Biochemist: The target is a DUF2442 domain-containing protein from Pseudomonadota, possibly just one domain of it: MYPSVKHVVPAEDYTLSIDFDNGERGTLDMKPFLDFGVFQRLKDRAAFNRVRVVFDTVEWDTGIDLDPEFVYRKCRLLNTQQSDAPTHISESAKPA

The starting design is a 91-residue minibinder: GRRRIRIRIRREDAEAFIEAAKSGNRYESRFALKALLRHQGLSEDEVDLLASLEYRELARAARRSKDVDEFIEIAEKIIEEDLEDIIRALQ

Predicted structure:
């Protein structure tokens, strides 16, 4: 099961900055996918910028959306919250 | 070229997708489409990208086709047209 998209911001270089509902953040580079199929419509900067969260993923005003598993798997994740890090020593201030 | 991939949609997969597409439930339709694509031996990334790229056109074909055989014929063409581009984009 993959986390849901919570927030999306388009950038001028055709990337999407994405926040997931599990606290992770990442960048999805759309450039490899813009040269074929219906994604070609997104080469128009104004069209690319009209993106929003719909359900658990992103959708453009043109009606194009992305499979949410694709979004998560292809995002380059940034520094995440410590939700998956059992090695956080600073949080062990409480006695074990 | 020599890396042709033939799409041969299983009848039961087509029937499941058509039923889901006609219900209007996008989640169920995409799930059925991804199952259909997995049975073609595509990678996870190929399946998910195709499901993003072609879902709307395939759902439209499902609703417009007179029967399952017509849908299969149309769907195989739709998927095959973009497959080389998708494989290349994922490398």
């Amino acid at each position: 099961m993959y986390p849901s998209v919570k927030h999306v911001v388009p950038a001028e270089d055709y990337t999407l900055s994405i926040d997931f509902d599990n606290g992770e953040r990442g960048t999805l580079d759309m450039k490899p996918f813009l040269d074929f199929g219906v994604f070609q419509r997104l080469k128009d900067r104004a069209a690319f910028n009209r993106v929003r969260v719909v359900f658990d993923t992103v959708e453009w005003d043109t009606g194009i959306d992305l499979d949410p598993e694709f979004v998560y798997r292809k995002c380059r994740l940034l520094n995440t919250q410590q939700s998956d890090a059992p090695t956080h020593i600073s949080e062990s201030a409480k006695p074990a | 070229g020599r890396r042709r991939i033939r799409i041969r949609i299983r009848r039961e997969d087509a029937e499941a997708f058509i039923e889901a597409a006609k219900s209007g439930n996008r989640y169920e339709s995409r799930f059925a489409l991804k199952a259909l694509l997995r049975h073609q031996g595509l990678s996870e990334d190929e399946v998910d990208l195709l499901a993003s790229l072609e879902y709307r056109e395939l759902a439209r074909a499902a609703r417009r086709s007179k029967d399952v055989d017509e849908f299969i014929e149309i769907a195989e063409k739709i998927i095959e047209e973009d497959l080389e581009d998708i494989i290349r984009a994922l490398q």

How does it sit?

Structural biologist: Binder helix 3 lies across the target's F33, F36, F39 and F70, with helix 4 alongside. Helix 2 offers R26, R30 and K34 to the target's acidic E59, D65, D67 and E69. Every structure and change in binding here is computed, not measured.

Biochemist: Take R30Y. Binder R30 forms a salt bridge with target D65 and rests against D67. Does the variant retain, exceed or fall short of the starting design's binding?

Structural biologist: It is predicted to fall far short, with no reliable placement on the target. Tyrosine probably cannot replace a positive charge beside two aspartates. The start remains our reference, the best design so far.

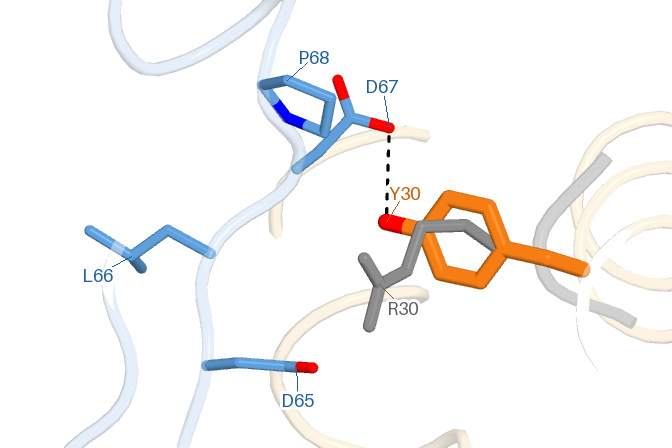
R30Y near target D65 and D67, with the old side chain gray, the new one orange and target residues blue. The close-ups each come from a single predicted structure, whose polar contacts are dashed; the discussion ignores those that don't recur across predictions.

Biochemist: Binder R26 pairs with target E59 and D65, R30 with D65, and I86 touches target F36. With R26P, R30Q and I86R, is the complex more or less stable?

Structural biologist: Much less stable, by prediction, and its arrangement is uncertain. Losing two salt-bridging arginines, putting proline in a helix and placing charge beside a phenylalanine could each hurt.

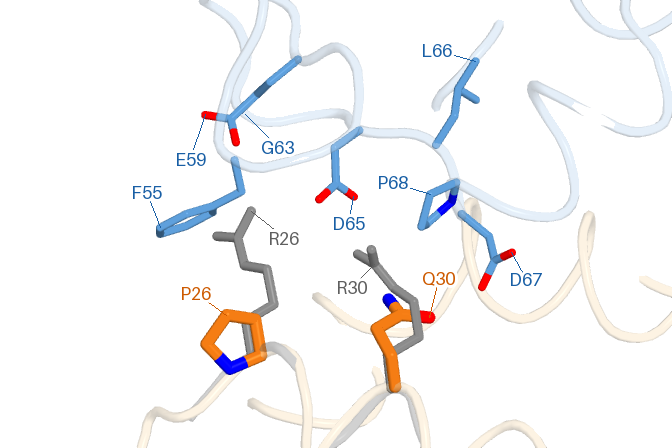
R26P and R30Q, laid onto the reference pose, near target E59, D65 and D67.

Biochemist: Suppose we introduce E44M and R56S. Binder E44 has a salt bridge and a backbone hydrogen bond to target R73, and R56 lies against target G63. What happens to binding?

Structural biologist: It would probably weaken greatly. M44 keeps the hydrogen bond and touches R73 but cannot pair with its charge. S56 makes no lasting contact, and binder R26 loses target E59. Either change could be responsible.

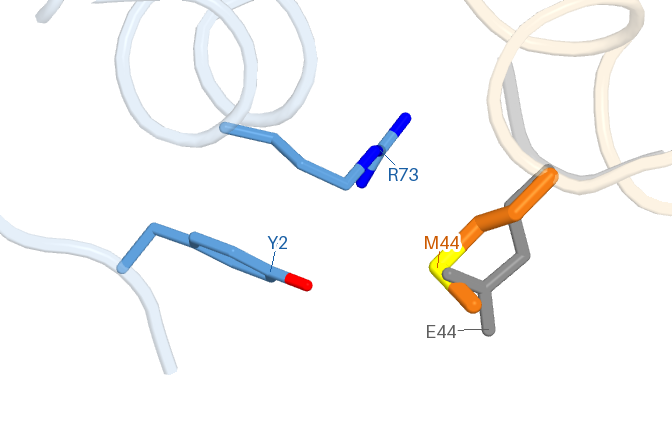
E44M with target Y2 and R73.

Biochemist: Binder D48 touches target D67 and F70 and pairs with R73, but sits near the like charges of D67 and E69. How does D48E compare with the reference?

Structural biologist: Its predicted binding falls short. E48 reaches E69, F70 and R73 and keeps the salt bridge, while binder E44 loses its hydrogen bond to R73. The longer side chain presumably leaves the repulsion unrelieved.

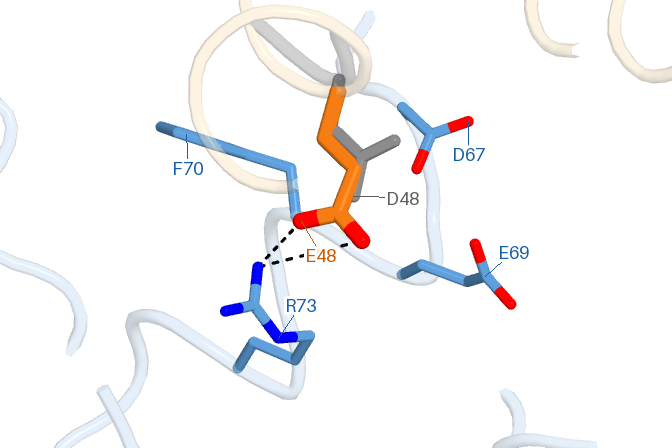
D48E among target D67, E69, F70 and R73.

Biochemist: What about D48Y at that same spot, with L90M, where the leucine touches target F33? More or less stable?

Structural biologist: Less stable in the model. Y48 hydrogen-bonds to target E69 and lies against F70 and R73, but M90 only grazes F33 and K74, and binder A89 loses F33. The cost may lie in that loosened packing.

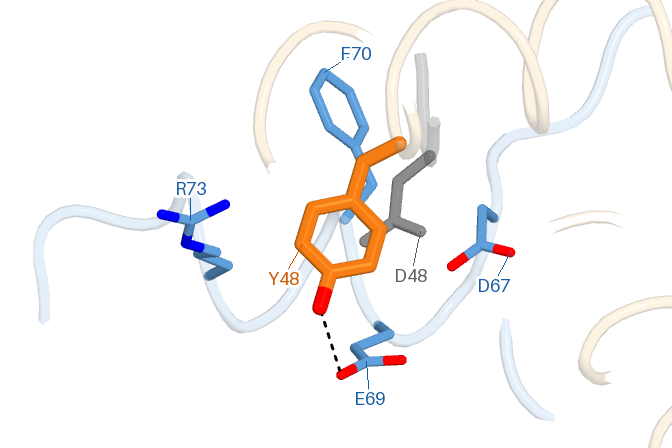
D48Y among target D67, E69, F70 and R73.

Biochemist: Suppose L90M goes in alone, replacing the leucine against target F33. What happens?

Structural biologist: Binding is expected to weaken greatly. M90 has no lasting target contact, although binder L49 gains F36 and R56 gains E59. Leucine's branched shape may fit better here. Since the double change fares less badly, Y48 may partly compensate.

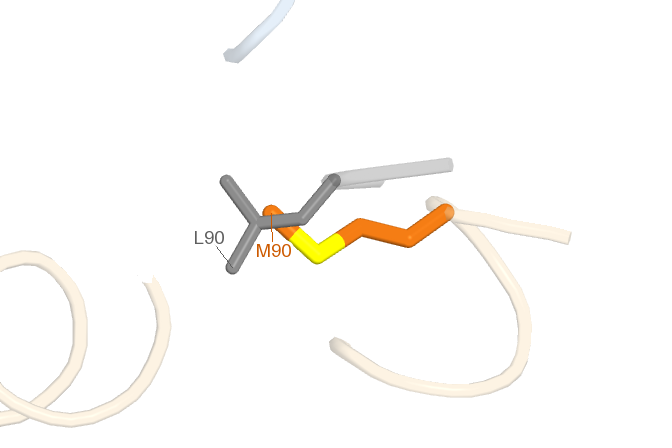
L90M, with the old binder laid onto the new pose and no target residue near enough to draw.

Biochemist: Binder S52 touches target L66 and hydrogen-bonds to the backbone of D67, while A89 touches F33 and F36. Do S52F and A89M together retain, exceed or fall short of the reference?

Structural biologist: They fall far short in the prediction, which settles on no dependable complex. Both put bulk where a small residue sits close, and phenylalanine cannot make the serine's hydrogen bond. Crowding at either site is plausible.

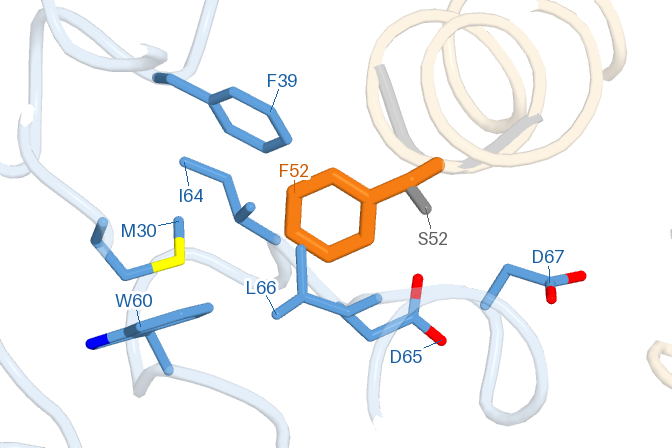
S52F, laid onto the reference pose, near target F39, L66 and D67.

Biochemist: Binder L49 nestles against target F33, F39 and F70. Would L49Q make the complex more or less stable?

Structural biologist: Far less stable, as computed, with no trustworthy docking. Burying a polar amide among aromatic rings probably costs it hydrogen bonds to water and offers little in return.

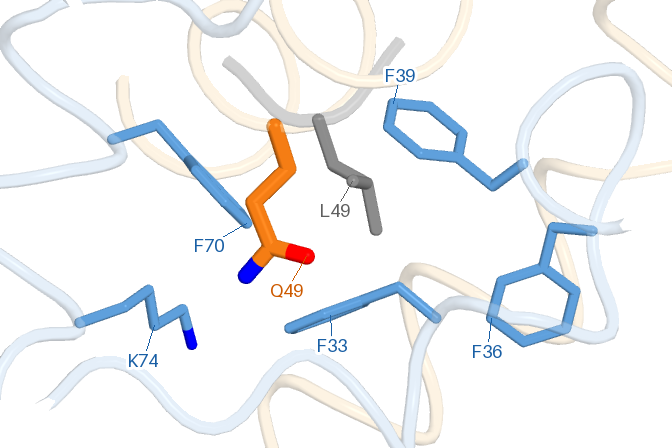
L49Q with target F33, F36, F39 and F70.

Biochemist: Suppose I86V trims the isoleucine that touches target F36. What happens to binding?

Structural biologist: It would likely improve. V86 still touches F36, so the contacts don't explain the gain, though the smaller side chain may fit more comfortably. I86V joins the reference.

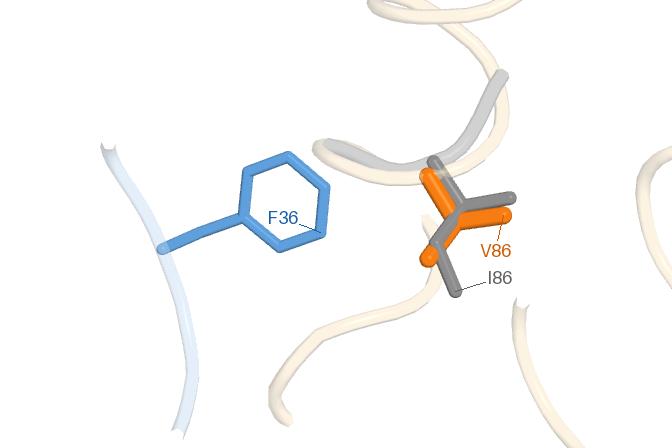
I86V beside target F36.

Biochemist: Now R26N, Y27R and V86T. Binder R26 pairs with target E59 and D65, Y27 grazes target D56, and V86 touches F36. Where does that stand against the new reference?

Structural biologist: Far below it in predicted binding. N26 loses both salt bridges, R27 only brushes target Y2 and D56, and T86 hardly reaches F36. Lost charge pairing and poorer hydrophobic packing may both contribute.

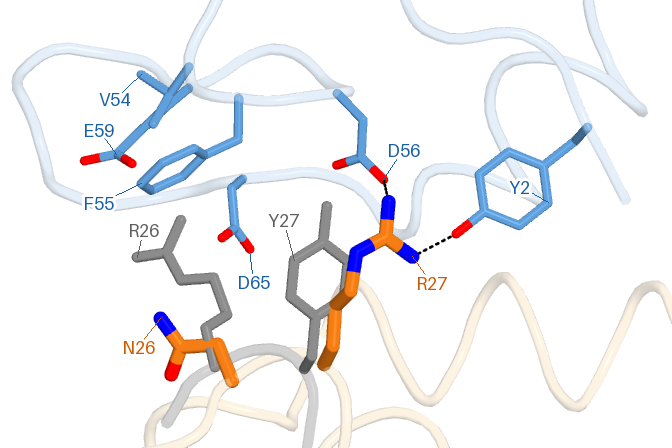
R26N and Y27R near target Y2, D56, E59 and D65.

Biochemist: Binder L53 lies against target F36, G37 and F39, and D85 against F36. With L53F and D85G, is the complex more or less stable?

Structural biologist: The model makes it much less stable. F53 adds target V38, but G85 scarcely meets F36, binder L49 loses F39 and L90 loses F33. The ring may displace its neighbours, or glycine may loosen helix 4.

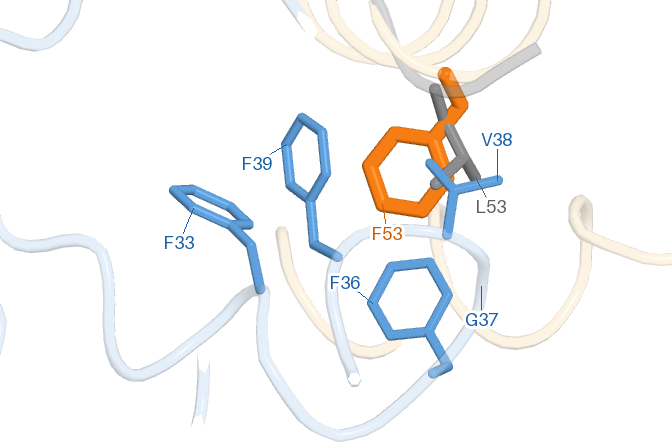
L53F with target F36, G37, V38 and F39.

Biochemist: Suppose we introduce D48L and R56L. Binder D48 pairs with target R73 close to the acidic D67 and E69, and R56 touches G63. What happens?

Structural biologist: Binding would likely improve, and both are carried forward. L48 lies against target E69, F70 and R73, and L56 against G63 and I64. Binder R38 also gains a salt bridge to E69, though L90 loses F33. Relieving repulsion and adding hydrophobic contact may outweigh the lost D48 salt bridge, but I can't divide the credit.

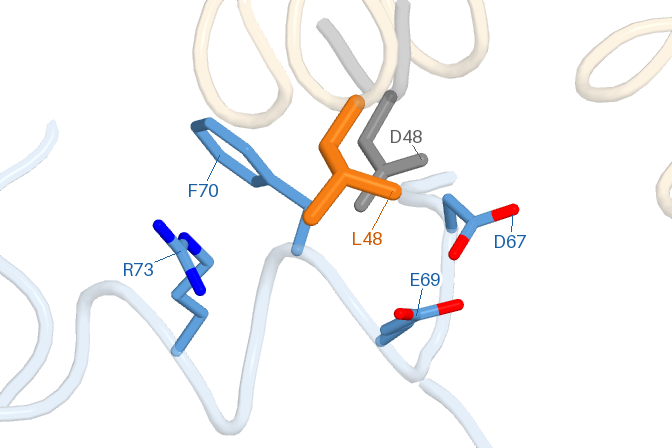
D48L among target D67, E69, F70 and R73.

Biochemist: Consider R26K, R38A and D45E. Binder R26 pairs with target E59 and D65, R38 with E69, and D45 with R73 and K74. Does the variant retain, exceed or fall short of the reference's binding?

Structural biologist: It is predicted to roughly retain it, so the reference stays. K26 keeps both salt bridges, suggesting that lysine can serve here. A38 loses contact and E45 only skims target F70 and K74. Binder K34 lets go of E69 while E44 pairs with R73, so gains and losses may cancel.

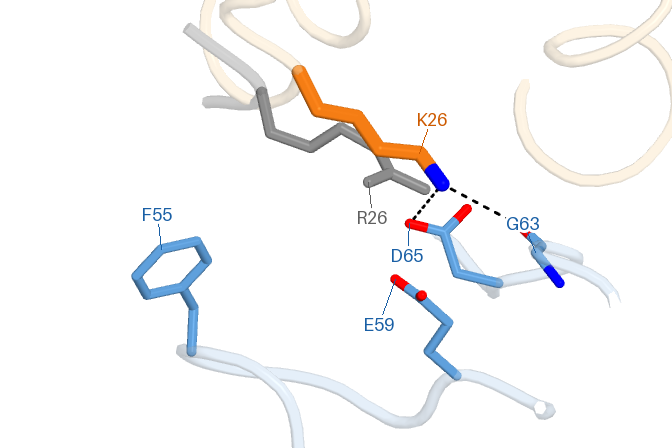
R26K near target E59 and D65.

Biochemist: Binder D85 rests on target F36. Is the complex more or less stable with D85E?

Structural biologist: About equally stable in the prediction. E85 touches the same ring with the same charge, so the extra length seems to matter little. The reference is unchanged.

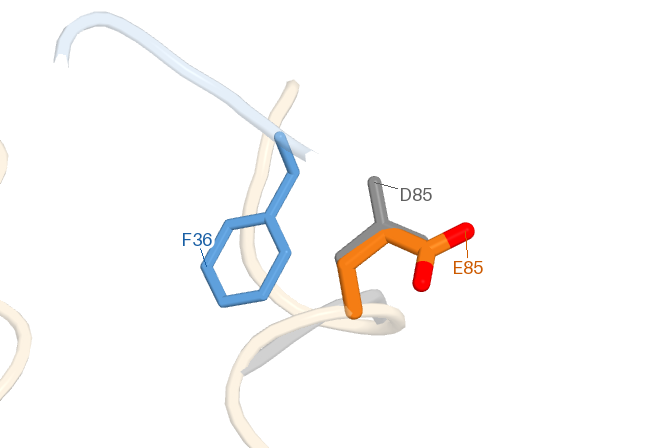
D85E beside target F36.

Biochemist: Suppose L49F and I87R go in. Binder L49 now touches target F33 and F70, and I87 has no lasting target contact. What happens to binding?

Structural biologist: It would probably weaken sharply. F49 adds target F36 and F39, yet binder R30 loses target D56 and P68, and binder L56 loses G63. The ring may shift the binder. R87 stays clear of the target but could disturb the binder's own fold.

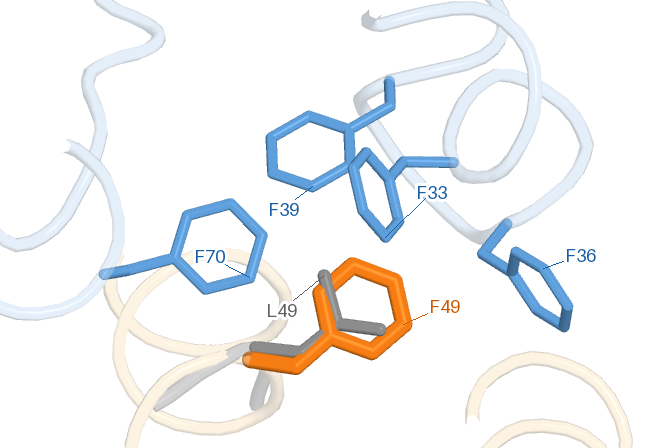
L49F among target F33, F36, F39 and F70.

Biochemist: Take R26Q, A51P and E57V. Binder R26 pairs with target E59 and D65, A51 grazes D67, and E57 makes no regular contact. How does the variant compare?

Structural biologist: It is predicted to fall far short, and its position on the target is unresolved. Losing the charge at 26 and putting proline within helix 3 are both plausible causes, though neither is isolated.

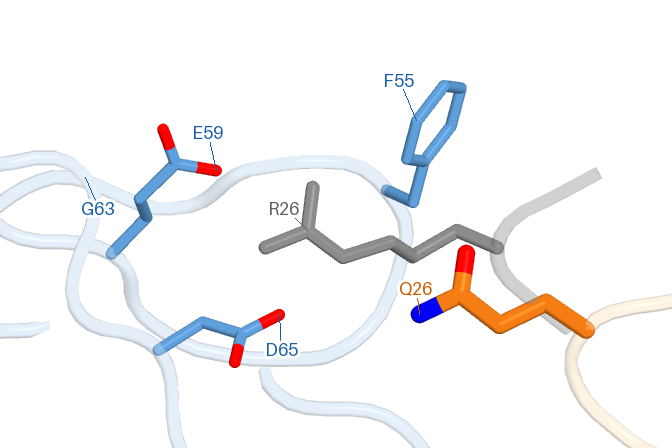
R26Q near target E59 and D65.

Biochemist: Binder D45 pairs with target R73 and K74, A51 grazes D67, and D85 touches F36. With D45E, A51S and D85E, is the complex more or less stable?

Structural biologist: More stable, by prediction, and all three are kept. E45 pairs with K74 only, S51 hydrogen-bonds to D67, and E85 stays on F36. The new hydrogen bond is an appealing explanation, since D85E alone changes little, but A51S never appears by itself.

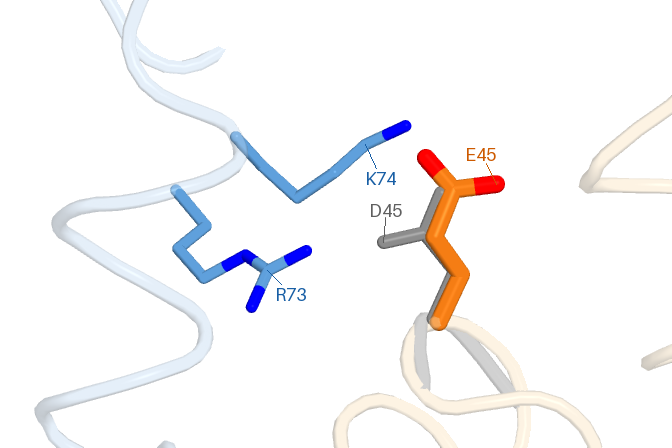
D45E with target R73 and K74.

Biochemist: Which design is best overall?

Structural biologist: That one, carrying D45E, D48L, A51S, R56L, D85E and I86V. Its predicted binding is far better than the start's, and its interface is modelled with confidence: GRRRIRIRIRREDAEAFIEAAKSGNRYESRFALKALLRHQGLSEEEVLLLSSLEYLELARAARRSKDVDEFIEIAEKIIEEDLEEVIRALQ

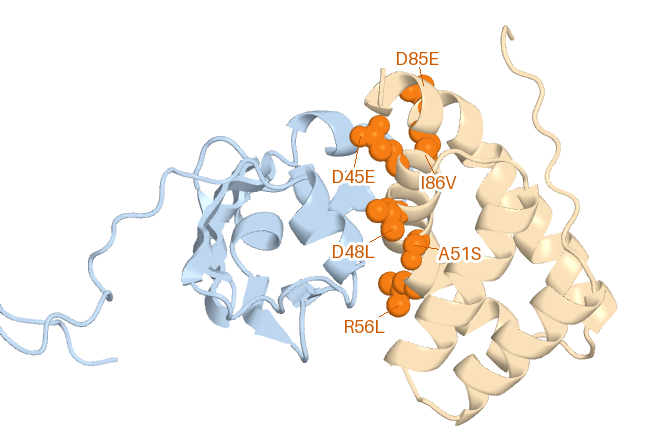
The final complex, with the target pale blue, the binder pale orange and side chains that differ from the start as orange spheres.

Biochemist: So what does this target want from a binder?

Structural biologist: The predictions favor moderately sized hydrophobic side chains over its aromatic patch: leucines at binder 49 and 53, alanine at 89 and valine at 86. Leucine also beats methionine at 90, although it no longer touches F33 steadily. Leucines at 48 and 56, favored as a pair, extend the packing to target F70 and I64.

Around that patch, they favor positive charges at binder 26, 30 and 34, facing target E59, D65, D67 and E69, and an acid at 45 facing K74. Small serines at 51 and 52 supply hydrogen bonds to target D67.

They argue against glutamine at 49, a longer acid at 48 and removing the positive charge at 26 or 30. Variants with helical prolines, or phenylalanine at 49, 52 or 53, also fare poorly, though each carries other changes that could share the blame.